Editing a nanobody against Rru_A2144

The binder covers a patch of β-strands and neighboring loops on the UPF0386 protein Rru_A2144 from Rhodospirillum rubrum. This surface mixes aliphatic side chains with charged ones and offers exposed backbone for hydrogen bonding.

Target sequence: MTISRTEQRVLHVLALGGRILHERGEGPKITTITCVTRDGLILADCDLAVFSRLRRRRLIESRAGGPYRLSPLGRAMVRPQSDNQGHITC

Starting nanobody: EVQLVESGGGVVQPGGSLRLSCAASGFTGSFDFSAWYRQAAGIERELIASILSRGTKYYVDSVKGRFTISRDNSENTMYLQMNSLRAEDTGLYYCARAVRGPTITQYWGQGTLVTVSS

This is the structural model for those sequences.
Amino acid sequence: MTISRTEQRVLHVLALGGRILHERGEGPKITTITCVTRDGLILADCDLAVFSRLRRRRLIESRAGGPYRLSPLGRAMVRPQSDNQGHITC
Amino acid sequence: EVQLVESGGGVVQPGGSLRLSCAASGFTGSFDFSAWYRQAAGIERELIASILSRGTKYYVDSVKGRFTISRDNSENTMYLQMNSLRAEDTGLYYCARAVRGPTITQYWGQGTLVTVSS
């Protein structure tokens, strides 16, 4: 699985304690996301398209409809044991 | 120029309550993201509560059930009701609000101090 530079940046923010907040419109779909760092900065690079790719790849997860966090797979992708950055093997 | 001014901080005993306010001036639109952060001495600032553009609220586990974020869009003011305060809640509390546009613009207040001690 190949991770883009932007996706890696989002995963690293989440690993450091950031979260992706989300909101649905009138229907069941998430229409708005906000990725915040632990210390309160908004990561603008994390738009809905980036969020959707990370979720589809199961690199992020939510519990009980709460903010998105790294999944176990996502955490493995950002651990420094592999080239000092997240890395995938297909 | 958009300014956020927090108020309502102070000294309370454990188990007490405080209500923080964050008044915005110089802005006539709607905020897309509003949040409270706190910073204890020697620790990085942390997000504790947020309210999103459609009213969805999020809290960290340590404040769930004790703190309530709310807003009054007619007065462009956001609040944090803090109940059942504990010594660990001591810190400097900041409001932050953001507007989405071609870029994201985020504003911060100066902070209001909350001290929980007996």

Residues are numbered sequentially along each chain, not by an antibody scheme. In the starting complex, CDR2 lies along target residues L21 to G25, CDR1 rests on the strands around L21 and T34, and CDR3 reaches T34 and I42. The nanobody framework meets the target loop at D39 and G40. All structures and binding effects here are computed rather than measured, and they may be mistaken.

1. The edit is T56→K in CDR2, where the threonine hydrogen-bonds to target E23 through both backbone and side chain. The mutant comes out level in the prediction, so the starting design remains the reference. The lysine keeps the backbone bond, lies against target H22 and E23, and bonds to the backbone of target G65. These new contacts may offset the lost hydroxyl bond, though no salt bridge to E23 appears.

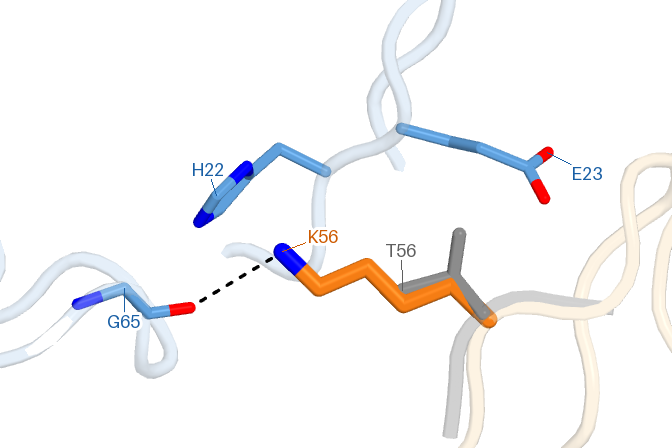
T56→K beside target H22, E23 and G65, with the old side chain in gray, the new one in orange and target residues in blue. Dashes in these pictures mark polar contacts in a single prediction; the text goes by what most predictions agree on, which may be fewer bonds.

2. S53→K replaces a CDR2 serine that also uses both backbone and hydroxyl to bond to target E23. The edit is predicted to be harmless but brings no gain, and it is not kept. K53 retains only the backbone bond, which suggests that the hydroxyl is dispensable and that a positive charge near E23 is not enough to help.

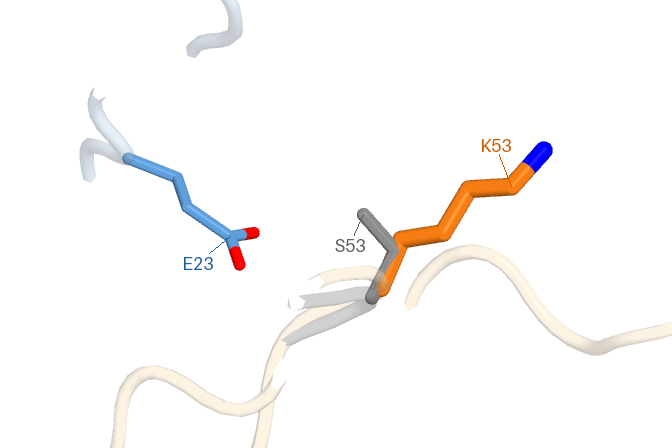
S53→K with target E23.

3. Y58→F removes the hydroxyl from a CDR2 tyrosine that touches target L21, H22, G66 and P67 and hydrogen-bonds to H22. Predicted binding is about the same, and the reference stands. The phenylalanine loses the bonds to H22 and sits against target R19, L21 and P67. The ring's nonpolar contact probably matters more than the hydroxyl.

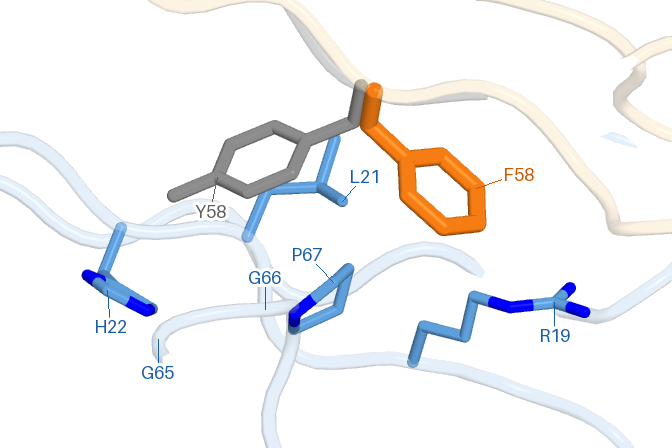
Y58→F among target R19, L21, H22, G66 and P67.

4. This mutant combines F33→L in CDR1 with S53→R in CDR2. The phenylalanine spans target L21, T34, V36 and I42, while the serine bonds to target E23. The mutant is predicted to bind more tightly and becomes the reference, carrying both edits forward. L33 touches only L21, R53 keeps only the backbone bond to E23, and binder Y37 loses its bond to target G40. These thinner contacts do not explain the gain, and this comparison alone cannot assign it to either edit.

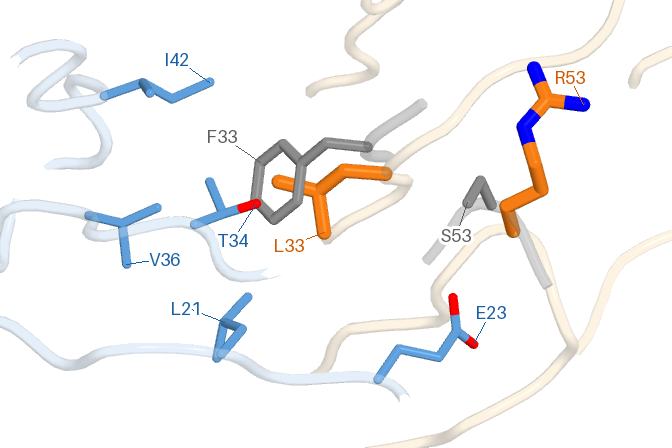
F33→L and S53→R with target L21, E23, T34, V36 and I42.

5. G55→Y puts a large ring on a CDR2 glycine whose backbone bonds to target E23. In silico the mutant performs about as well as the reference, which keeps its glycine. The backbone bond survives and the ring finds no target partner, so it probably points away from the interface.

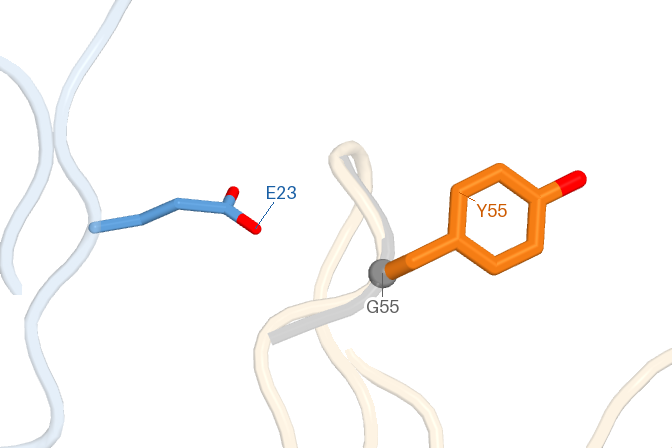
G55→Y next to target E23.

6. L52→F enlarges a CDR2 side chain that lies across target L21, H22 and E23. The edit is predicted to stabilize the complex and joins the reference. F52 holds the same contacts and extends to target T32, while binder L33 gains target T34 and framework L47 gains target L21. Fuller coverage of the strands seems to outweigh the loss of hydrogen bonds from binder R53 and Y58.

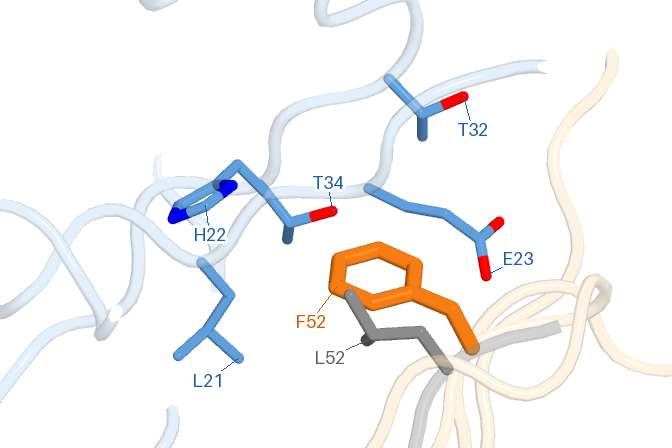
L52→F over target L21, H22, E23, T32 and T34.

7. R100→H changes a CDR3 arginine that hydrogen-bonds to target T34 and to the backbone of target I33. The mutant comes out slightly ahead in the prediction and is the new reference. The histidine keeps just the bond to T34. A shorter, less flexible side chain may cost less to hold in place, but the contacts offer no clear reason for the small gain.

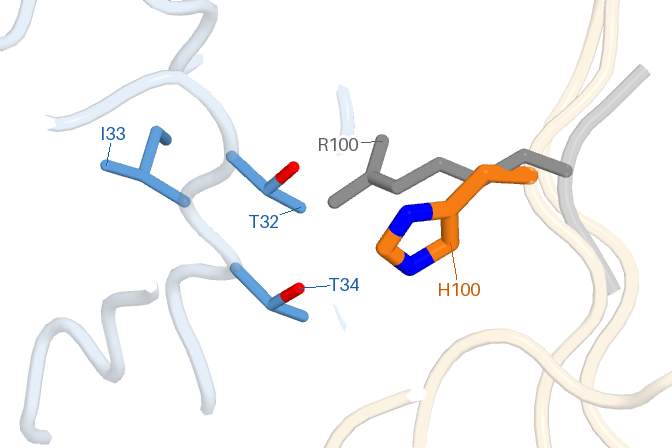
R100→H alongside target T32, I33 and T34.

8. R54→K and Y58→E arrive together in CDR2. The arginine touches target E23 and G25 and bonds to E23 through its backbone, and the tyrosine now rests on target P67. The mutant is predicted to bind far more weakly, and neither edit is kept. K54 holds on to E23 but loses G25, and E58 still meets P67. A new salt bridge from binder R45 to target D39 does not make up the difference. A carboxylate is plausibly a poor substitute for a ring against proline, though the shorter lysine could share the blame.

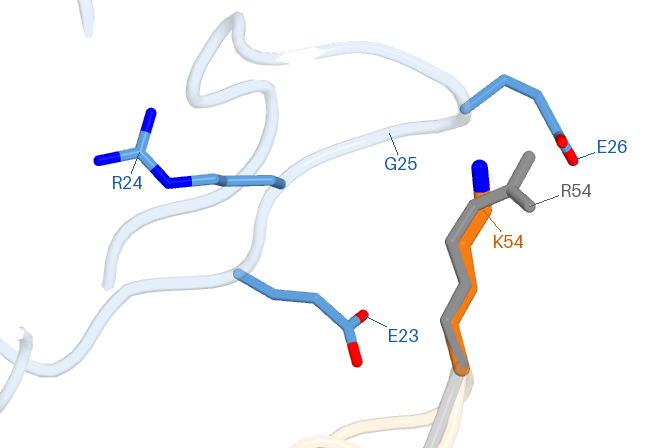
R54→K near target E23, R24, G25 and E26.

9. L33→F restores the original CDR1 residue where the leucine contacts target L21 and T34. The mutant underperforms in silico, so L33 stays. The phenylalanine touches the same residues, while framework contacts shift: binder Y37 regains its bond to target G40 but leaves D39, and binder E44 leaves target R38. The bulkier ring may change how the nanobody seats. This isolates a preference for leucine in the current reference and suggests that F33→L contributes to the gain in mutant 4.

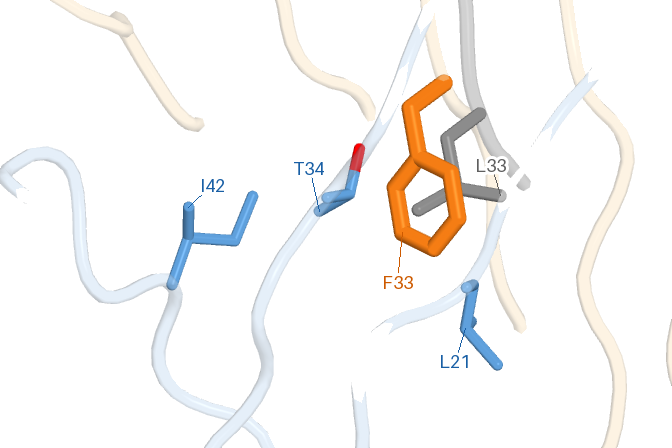
L33→F with target L21, T34 and I42.

10. H100→T replaces the CDR3 histidine that hydrogen-bonds to target T34. The prediction is essentially unchanged, and the reference keeps H100. The threonine only grazes T34, so that hydrogen bond appears to be worth little.

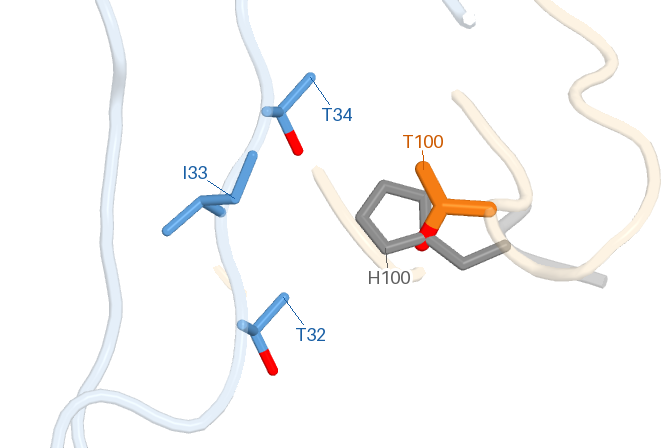
H100→T beside target T32, I33 and T34.

11. T56→H changes the CDR2 threonine that lies against target E23 and bonds to it through backbone and hydroxyl. The edit is predicted to be harmful and is dropped. H56 keeps the backbone bond, loses the side-chain bond to E23, and reaches the backbone of target R24. Salt bridges also appear from binder E46 to target R38 and from binder R54 to target E26. Lysine gives up the same hydroxyl without penalty in mutant 1, so that loss alone is an unlikely cause. The rigid ring may fit this loop less well, but the contacts do not settle it.

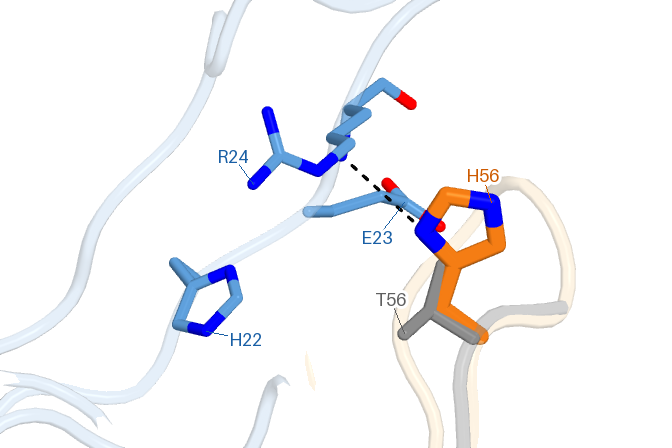
T56→H with target H22, E23 and R24.

12. I104→L and Q106→L alter CDR3 residues that both touch target I42, with the glutamine also bonding to the backbone of target G40. The mutant roughly ties with the reference in silico and is not carried forward. Both leucines still meet I42. Position 106 loses its bond and binder L33 leaves target L21 and T34, while framework Y37 and L47 gain bonds to the backbone of target G40 and D39, respectively. The losses and gains may simply cancel.

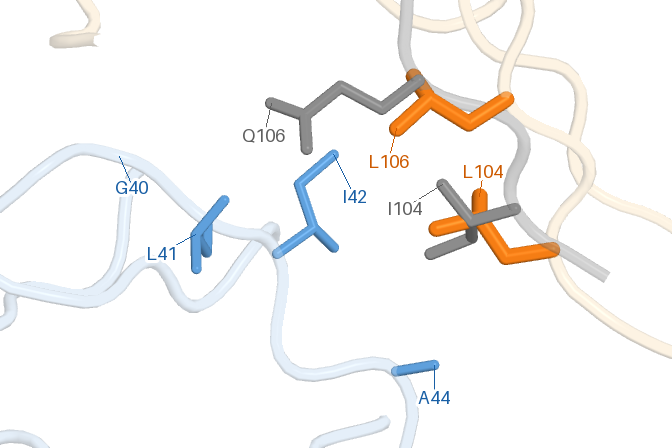
I104→L and Q106→L by target G40, L41, I42 and A44.

13. L33→P in CDR1 is paired with I104→L in CDR3. In the reference, L33 covers target L21 and T34, and I104 leans on target I42. The mutant comes out far behind in the prediction and is discarded. The nanobody adopts a different pose, with P33 on I42 and L104 on target T37 and L43. Proline is the likelier cause, since it restricts the backbone and removes an amide hydrogen, and I104→L is tolerated in mutant 12. Neither edit is tested alone, however.

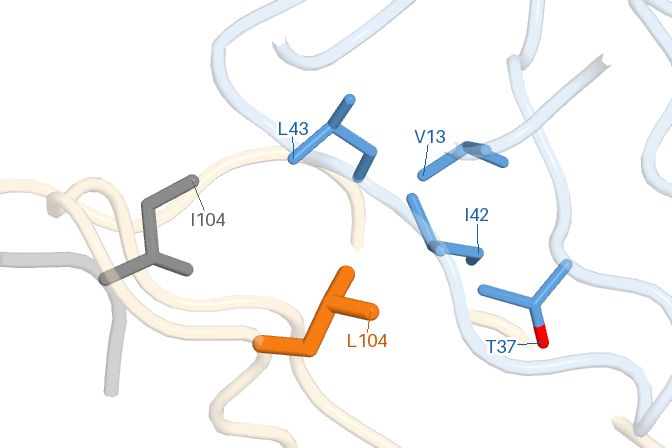
I104→L with target V13, T37, I42 and L43, the old binder superimposed on the new pose.

14. D32→P changes a CDR1 aspartate that has no lasting contact with the target. The edit is predicted to destabilize the complex greatly, and the reference is retained. P32 only brushes target T32, but its neighbor L33 loses target T34, and framework contacts with target R38 and D39 slip. Proline probably distorts CDR1, which would explain how a position with so little direct contact can matter so much.

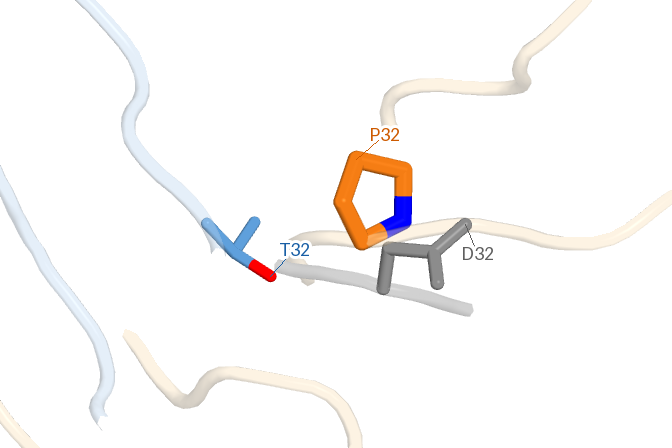
D32→P near target T32.

The best design overall is mutant 7, which carries F33→L, L52→F, S53→R and R100→H. It is predicted to bind far more tightly than the starting nanobody, and its interface is modelled with confidence.

Final nanobody: EVQLVESGGGVVQPGGSLRLSCAASGFTGSFDLSAWYRQAAGIERELIASIFRRGTKYYVDSVKGRFTISRDNSENTMYLQMNSLRAEDTGLYYCARAVHGPTITQYWGQGTLVTVSS

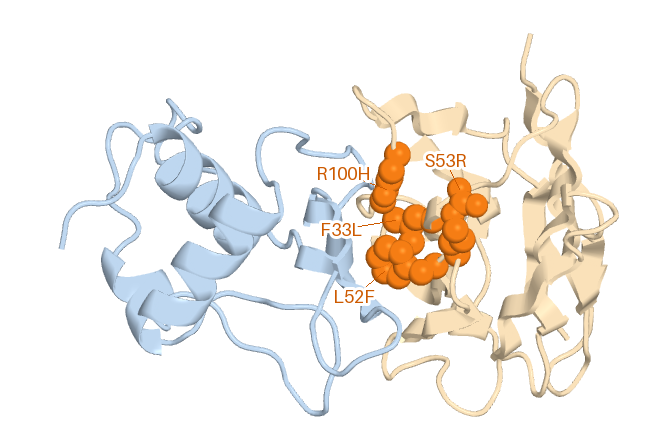
The whole final complex, with the target in pale blue, the binder in pale orange and the side chains that differ from the start as orange spheres.

Against this target, the predictions favor nonpolar side chains of the right size over the strands around L21: an aromatic ring at binder position 52 and, alongside it, leucine rather than phenylalanine at 33. CDR2 holds target E23 through the backbone of binder residues 54 to 56, with threonine a good fit at 56. Arginine at 54 and an aromatic ring at 58, facing target P67, are best retained, though their separate contributions are unknown. Binder Y37, R45 and W108 cover the target loop at D39 and G40, and an aliphatic residue at 104 meets target I42. Binder positions 53, 55 and 100 accept the substitutions tried, with a slight preference for histidine over arginine at 100.

The predictions disfavor proline at binder position 32 and probably at 33, histidine at 56, and lysine at 54 combined with glutamate at 58. Extra hydrogen bonds and salt bridges are a poor guide on this surface, where the computed gains seem to depend more on nonpolar fit and on preserving the shape of the loops.